# Antibody swaps against a DUF2853 domain-containing protein

Target, a DUF2853 domain-containing protein from Pseudomonadota (residues unprefixed): MAKAADYIDNVRKYDSGANEMVVQKVCNYLGIALTNRDSSLVSCSDQTELNRVINGFCAKKLNMDAAEAAACCETVCEAMKAERMKSRVTFYYLCAKNCGKLDIFGG

Starting antibody Fv (heavy chain H: and light chain L:, each numbered sequentially): VH: EVQLVQSGAEVKKPGASVKVSCKASGYTSTHYEMHWVRQAPGQGLEWIGGISMDDGETIYRRKFQGRVTMTADTSTSTVYMELSSLRSEDTAVYYCARFLLGGFTYWGQGTLVTVSS VL: DVQVTQSPSSLSASVGDRVTITCRSSQSLLKDEDSNLLSWYLHKPGKAPQLLIYEVSYRWSGVPDRFSGSGSGTDFTLTISSLQPEDFATYYCMQSLDYPYTFGQGTKVEIK

Computed backbone of the complex, before any changes:
Amino acid sequence: MAKAADYIDNVRKYDSGANEMVVQKVCNYLGIALTNRDSSLVSCSDQTELNRVINGFCAKKLNMDAAEAAACCETVCEAMKAERMKSRVTFYYLCAKNCGKLDIFGG
Amino acid sequence: EVQLVQSGAEVKKPGASVKVSCKASGYTSTHYEMHWVRQAPGQGLEWIGGISMDDGETIYRRKFQGRVTMTADTSTSTVYMELSSLRSEDTAVYYCARFLLGGFTYWGQGTLVTVSS
Amino acid sequence: DVQVTQSPSSLSASVGDRVTITCRSSQSLLKDEDSNLLSWYLHKPGKAPQLLIYEVSYRWSGVPDRFSGSGSGTDFTLTISSLQPEDFATYYCMQSLDYPYTFGQGTKVEIK
Repeated sequence: MAKAADYIDNVRKYDSGANEMVVQKVCNYLGIALTNRDSSLVSCSDQTELNRVINGFCAKKLNMDAAEAAACCETVCEAMKAERMKSRVTFYYLCAKNCGKLDIFGG
Repeated sequence: EVQLVQSGAEVKKPGASVKVSCKASGYTSTHYEMHWVRQAPGQGLEWIGGISMDDGETIYRRKFQGRVTMTADTSTSTVYMELSSLRSEDTAVYYCARFLLGGFTYWGQGTLVTVSS
Repeated sequence: DVQVTQSPSSLSASVGDRVTITCRSSQSLLKDEDSNLLSWYLHKPGKAPQLLIYEVSYRWSGVPDRFSGSGSGTDFTLTISSLQPEDFATYYCMQSLDYPYTFGQGTKVEIK
């Protein structure tokens, strides 16, 4: 079972005030994806990967349309550009935060 | 929102070159590709090539290799396509388009290039 | 190169008609065992092309739900369930699996 403690330092690299309970809820949403190294990461150079984030998380959980979600993912990709291996927890957290949806996770 | 604004129409003689610009506005990053697609009168859409804003790498359709050059100025969010040794069959509307989600999500308004003697 | 071929090349239809356009690829467009890299565009004279459908079946923002896409592998379909006056245009499919990216030859949908 994924624990926010394993991800919070990376999240706080981008949002120093990140609330650990909010990060835990993101971990809970991601669930089994965090048990596999490849599925625990996001690649901004892989358009099919981004489409899955857009059509799944952004559309279904965050209630965003495709253009809104694409712009959101682009913003997060830019913010995390220094990290080649991008944590899915951090990516999803920042999508929710930067697009005004963090309240869905208690934030 | 993202908008792509292209430079204006051009009239050229055979053998000349043309350079078309495409300026992106709105929020953008360097993690995208800008591509060029043209449509000659009475014809369908034809992909020309693209440039990665991330590292400046280009890919061109073989028939344009050697005649096309794509460059980017990330400081102004502007991409350029230069096509040389123009022929009458290069008369077309040239579009820039941003590649995202496995398709072209945003398109410039198009630039008519007319090549005539 | 991957070729995509549309059918029909043109059709005449009335407002309210169901319209179906097919796109056939010379090879499978499947990537990563679950994603087919085919998109659909609407193009009107004097205007830029507009994305309708990406990755076979996902509607782009602002695209009405009368537009739907389906298919896999080499065979794909765009359906307009009830044609509206603004839908008279030329439609293109495009594959983005491999360079060069290639468009179908277009399908012109005209008022009957």

All structures and binding outcomes here are computed predictions, not laboratory measurements.

## Mutant 1

Do Y to E at position H:27 and S to F at H:29 raise or lower affinity?

Result: Predicted affinity falls, so the starting design remains the current lead. In CDR-H1, H:Y27 grazes E74 and T75, and H:S29 rests against E78. The mutant has no reliable placement, perhaps because this acidic patch repels glutamate or cannot fit phenylalanine.

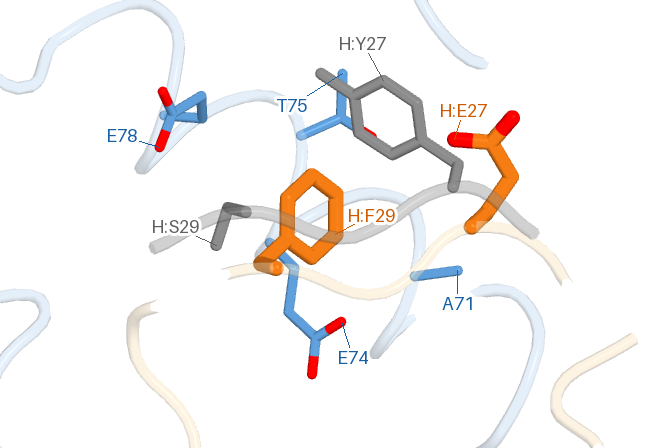
Swaps at H:27 and H:29 near A71, E74, T75 and E78, with old side chains gray, new ones orange and target residues blue. Only one of the repeated predictions is pictured each time, with dashes for its possible hydrogen bonds; the description keeps to bonds found in a majority of the models.

## Mutant 2

With G to N at position H:102 and W to F at L:60, would binding strengthen?

Result: Yes, predicted binding strengthens greatly, making this the current lead. Where glycine only brushes Q47, the CDR-H3 asparagine makes a backbone hydrogen bond to it and also bonds to T48. The smaller CDR-L2 ring keeps A67 but leaves A66. Either swap may contribute.

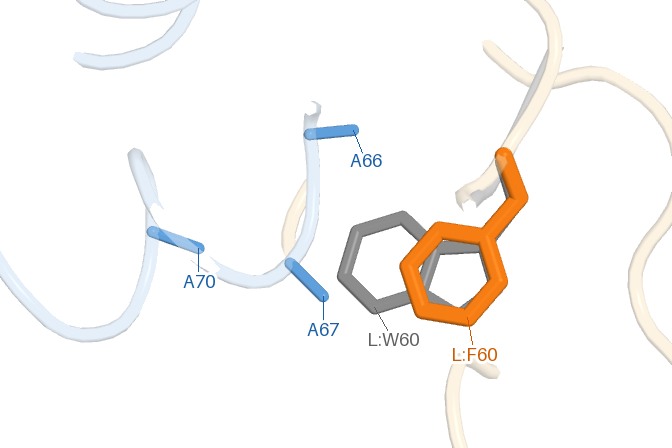
W to F at L:60, beside A66, A67 and A70.

## Mutant 3

Could F to H at position H:99 and L to Q at H:101 loosen the binder's grip?

Result: Yes, the modelled grip loosens sharply. Both original CDR-H3 residues make backbone hydrogen bonds to Q47, and H:L101 nestles against I54 and A70. The mutant cannot be placed confidently, possibly because polar replacements spoil hydrophobic packing.

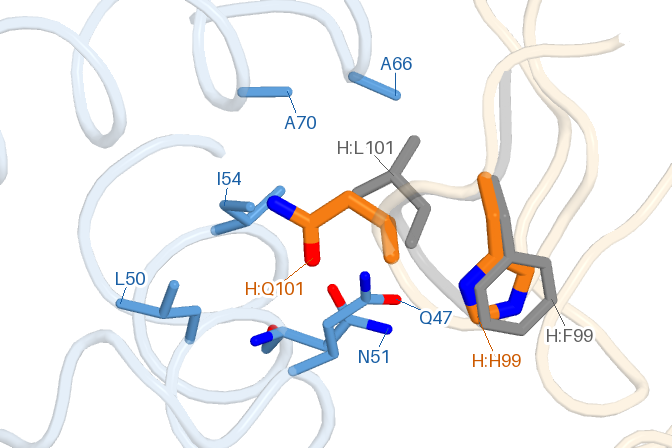
Swaps at H:99 and H:101, overlaid on the current lead's pose, with Q47, L50, N51, I54, A66 and A70.

## Mutant 4

Do Y to I at position H:32 and Y to K at L:99 hurt binding?

Result: No, they are predicted to help, and both carry forward. Neither position touches the target steadily before or after, and H:L101 loses its A70 packing, so the contacts do not explain the gain.

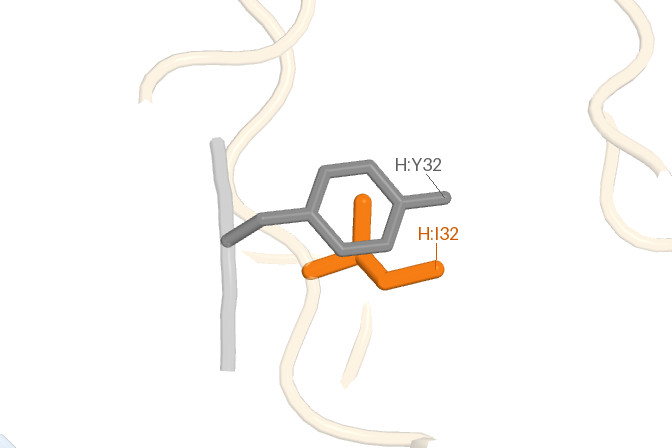
Y to I at H:32, with no target residue close enough to draw.

## Mutant 5

Does a mutant with T to Q at position H:30 and L to H at H:101 outperform the current lead?

Result: No, it is predicted to underperform badly, with no dependable pose. H:T30 hydrogen-bonds to E78 and H:L101 lies against I54, so the swaps may disturb two anchors at once.

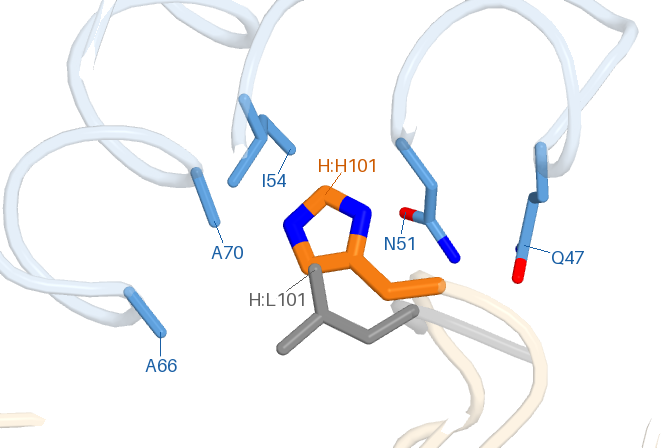
L to H at H:101, overlaid on the current lead's pose, with Q47, N51, I54, A66 and A70.

## Mutant 6

Do L to V at position H:100, E to K at L:33 and S to N at L:96 improve recognition?

Result: No, predicted recognition is about the same, and none is kept. Leucine presses against E74, whereas the shorter valine skims Q47, A70 and E74. Neither light-chain position makes steady contact in either form.

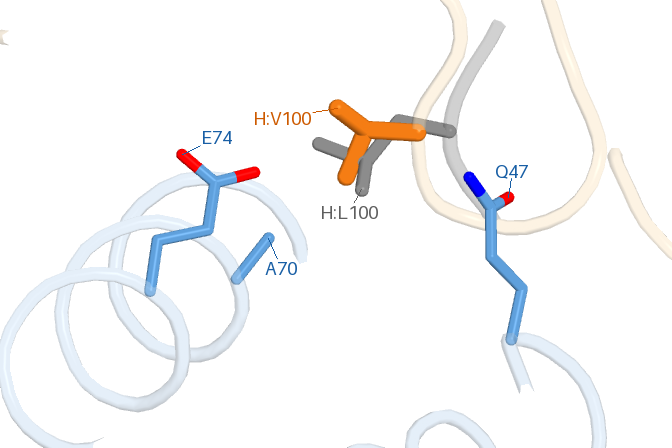
L to V at H:100, near Q47, A70 and E74.

## Mutant 7

Is affinity gained or lost with N to G at position H:102 and K to Y at L:99?

Result: Much predicted affinity is lost. Glycine gives up the bonds to Q47 and T48, and H:F99 and H:L101 lose their backbone bonds to Q47. With L:99 still making no steady contact, this suggests that asparagine braces the loop.

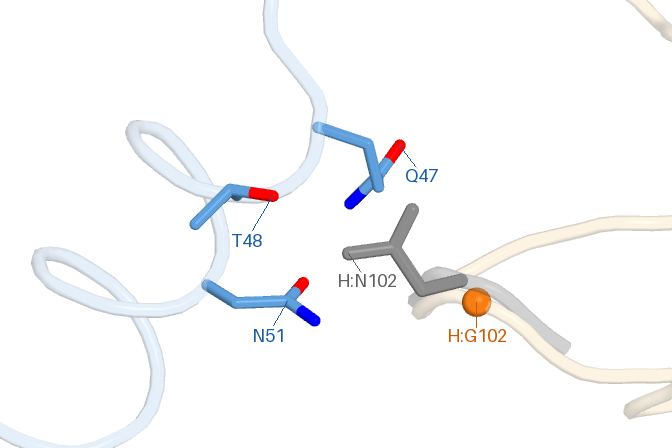
N to G at H:102, near Q47, T48 and N51.

## Mutant 8

If the binder carried H to R at position H:31 and F to W at L:60, would it bind more strongly?

Result: No, predicted binding weakens. Histidine grazes C44, while arginine bonds to the C77 backbone, and either ring covers A66 and A67. However, H:T30 loses its bond to E78 and H:F99 releases Q47, which may outweigh the new bond.

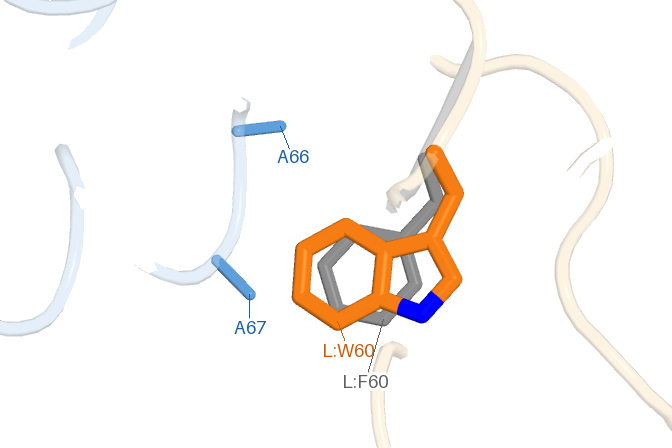
F to W at L:60, beside A66 and A67.

## Mutant 9

Could T to H at position H:30 and L to S at H:101 cost some grip?

Result: Yes, the predicted grip is far looser, and no convincing pose emerges. Serine is probably too small and polar to replace leucine against I54, and histidine may not reproduce threonine's bond to E78.

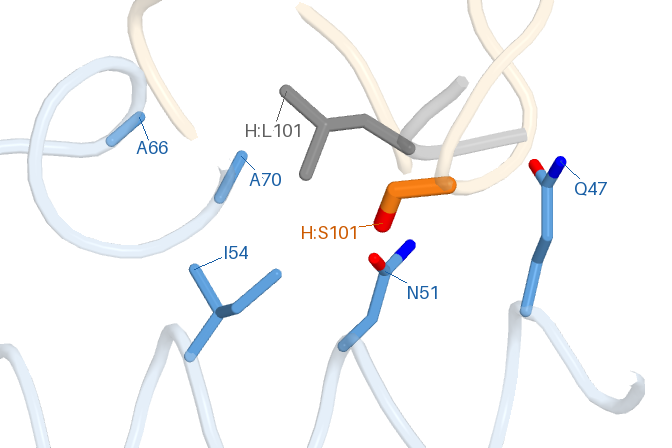
L to S at H:101, overlaid on the current lead's pose, with Q47, N51, I54, A66 and A70.

## Mutant 10

Does swapping Y to F at both positions H:106 and L:58 hurt binding?

Result: Yes, predicted binding suffers. Without their hydroxyls, H:106 still brushes A67 and L:58 still leans on N55, so the contacts leave the loss unexplained.

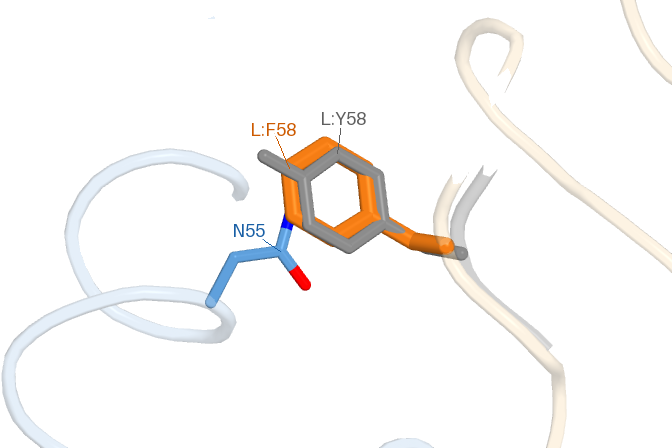
Y to F at L:58, beside N55.

## Mutant 11

Is it fair to say that L to V at position H:100, T to A at H:105 and L to Y at L:97 together beat the current lead?

Result: Yes, predicted binding improves, and this becomes the current lead. Valine trades packing against E74 for glancing contacts, while the other two positions never engage the target steadily. The contacts offer no clear cause.

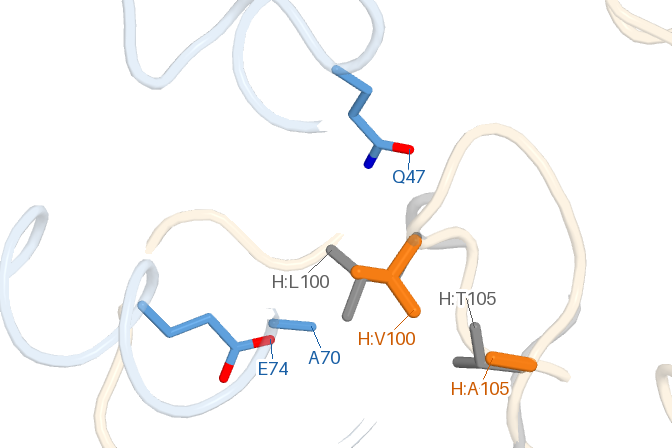
Swaps at H:100 and H:105, with Q47, A70 and E74.

## Mutant 12

Do L to Y at position H:101 and N to Y at H:102 confer better recognition?

Result: No, modelled recognition worsens greatly, and the pose becomes uncertain. The original pair bonds to Q47, T48 and N51 and fits against I54 and A70. Two bulky rings probably crowd this helical surface.

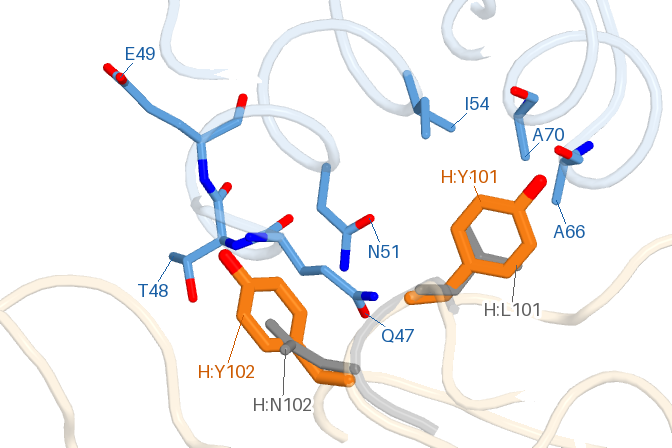
Tyrosine swaps at H:101 and H:102, overlaid on the current lead's pose, with Q47, T48, E49, N51, I54, A66 and A70.

## Mutant 13

Does affinity rise or fall with K to S at position L:31, S to Q at L:35 and Y to L at L:54?

Result: Predicted affinity falls steeply, with no trustworthy placement. In CDR-L1, L:K31 forms a salt bridge with D46 and bonds to T48, while L:S35 only skims T48 and R52. Framework residue L:Y54 bonds to N55. Losing the charge or the tyrosine could be responsible.

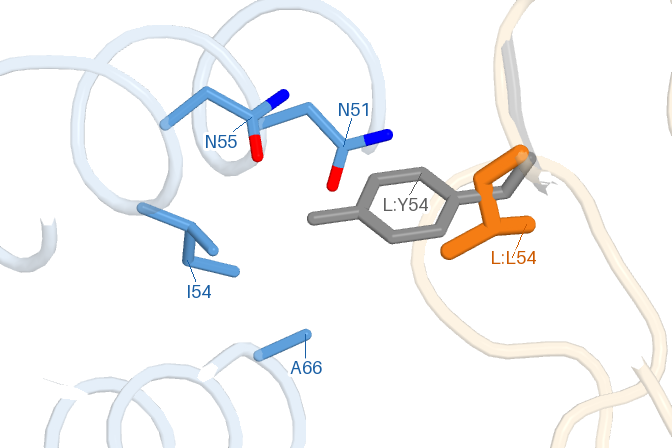
Y to L at L:54, overlaid on the current lead's pose, with N51, I54, N55 and A66.

## Mutant 14

Would T to S at position H:30 and F to W at L:60 strengthen binding?

Result: No, binding is expected to weaken. Serine keeps both bonds to E78, and tryptophan touches A66 as well as A67. Yet H:F99 and H:N102 lose backbone bonds to Q47, so the larger ring may shift how the antibody sits.

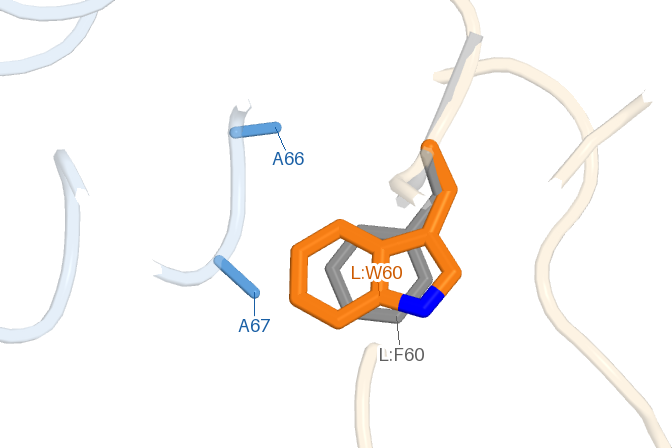
F to W at L:60, with A66 and A67.

## Mutant 15

Might T to A at position H:30 and V to T at H:100 loosen the grip?

Result: Yes, the computed grip loosens greatly. Alanine has no hydroxyl, and both bonds to E78 disappear. Like valine, threonine at H:100 only grazes Q47 and E74. H:F99 and H:N102 also lose backbone bonds to Q47, suggesting a disturbance across both loops.

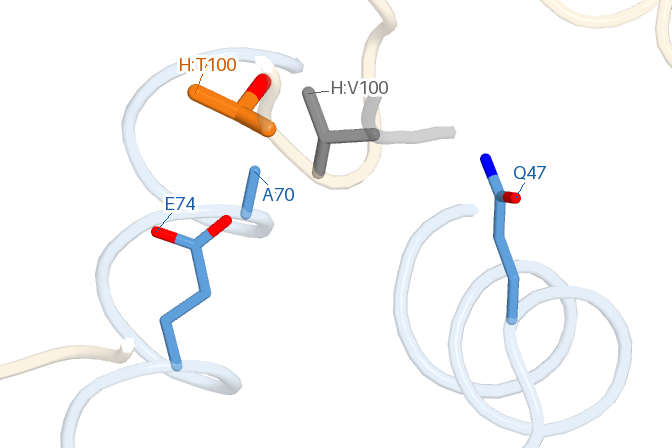
V to T at H:100, near Q47, A70 and E74.

## Mutant 16

Do T to S at position H:30 and V to L at H:100 harm binding?

Result: No, predicted binding is essentially unchanged, and the current lead stays. Serine preserves the E78 bonds, and leucine settles against A70, which valine only brushes. This points to tryptophan as the likelier problem in mutant 14.

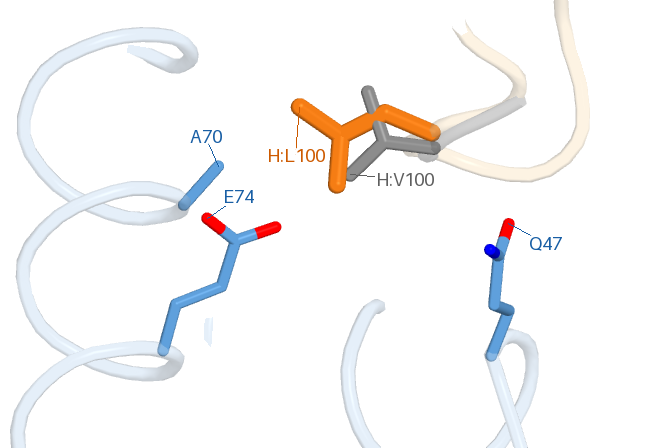
V to L at H:100, near Q47, A70 and E74.

## Mutant 17

Does a mutant with Y to L at position L:54 and Y to N at L:58 outperform the current lead?

Result: No, it is predicted to fall far behind and lacks a reliable pose. Both tyrosines lie against N55, with L:Y54 also bonding to it and touching A66. Smaller, nonaromatic side chains probably cannot cover this patch.

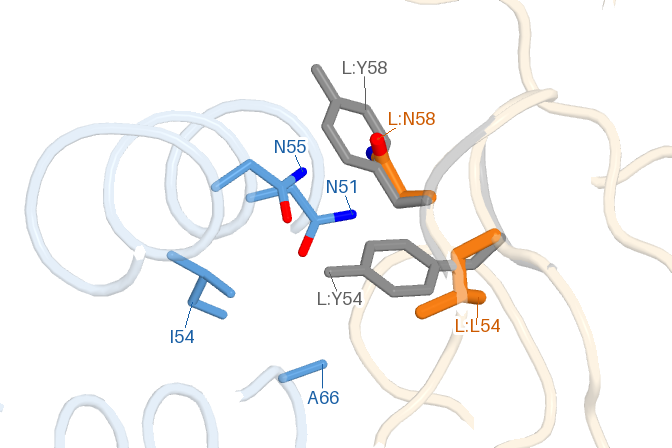
Swaps at L:54 and L:58, overlaid on the current lead's pose, with N51, I54, N55 and A66.

## What this target wants

The best design is mutant 11, which also carries the swaps of mutants 2 and 4 and is predicted to bind far better than the start.

Final sequence: VH: EVQLVQSGAEVKKPGASVKVSCKASGYTSTHIEMHWVRQAPGQGLEWIGGISMDDGETIYRRKFQGRVTMTADTSTSTVYMELSSLRSEDTAVYYCARFVLNGFAYWGQGTLVTVSS VL: DVQVTQSPSSLSASVGDRVTITCRSSQSLLKDEDSNLLSWYLHKPGKAPQLLIYEVSYRFSGVPDRFSGSGSGTDFTLTISSLQPEDFATYYCMQSYDKPYTFGQGTKVEIK

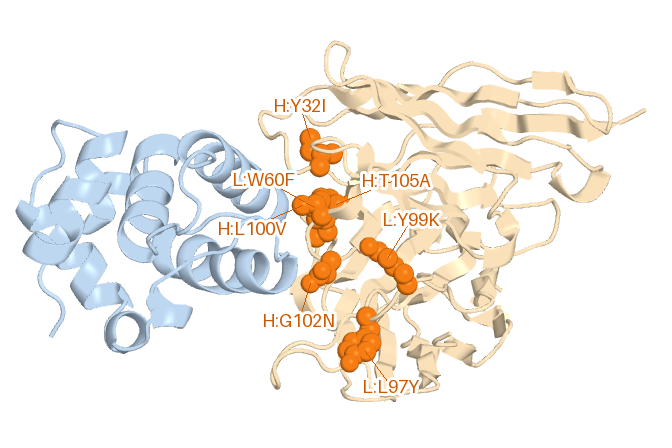
The final complex, with the target pale blue, the binder pale orange and side chains that differ from the start as orange spheres.

The predictions favor a CDR-H3 that hydrogen-bonds to Q47, T48 and N51, with aromatic H:F99, hydrophobic H:L101 against I54 and A70, and a compact amide at H:102. They also favor a small hydroxyl side chain at H:30 for E78, valine or leucine at H:100, tyrosines at L:54 and L:58 around N55, and phenylalanine at L:60 against A67. Salt bridges complete the interface: H:R98 with E74, L:K31 with D46, and L:D32 and L:D34 with R52.

The predictions argue against polar or bulky replacements at H:101, glycine or tyrosine at H:102, leucine at L:54 and tryptophan at L:60. Because every mutant combines swaps, these single-position preferences remain inferences.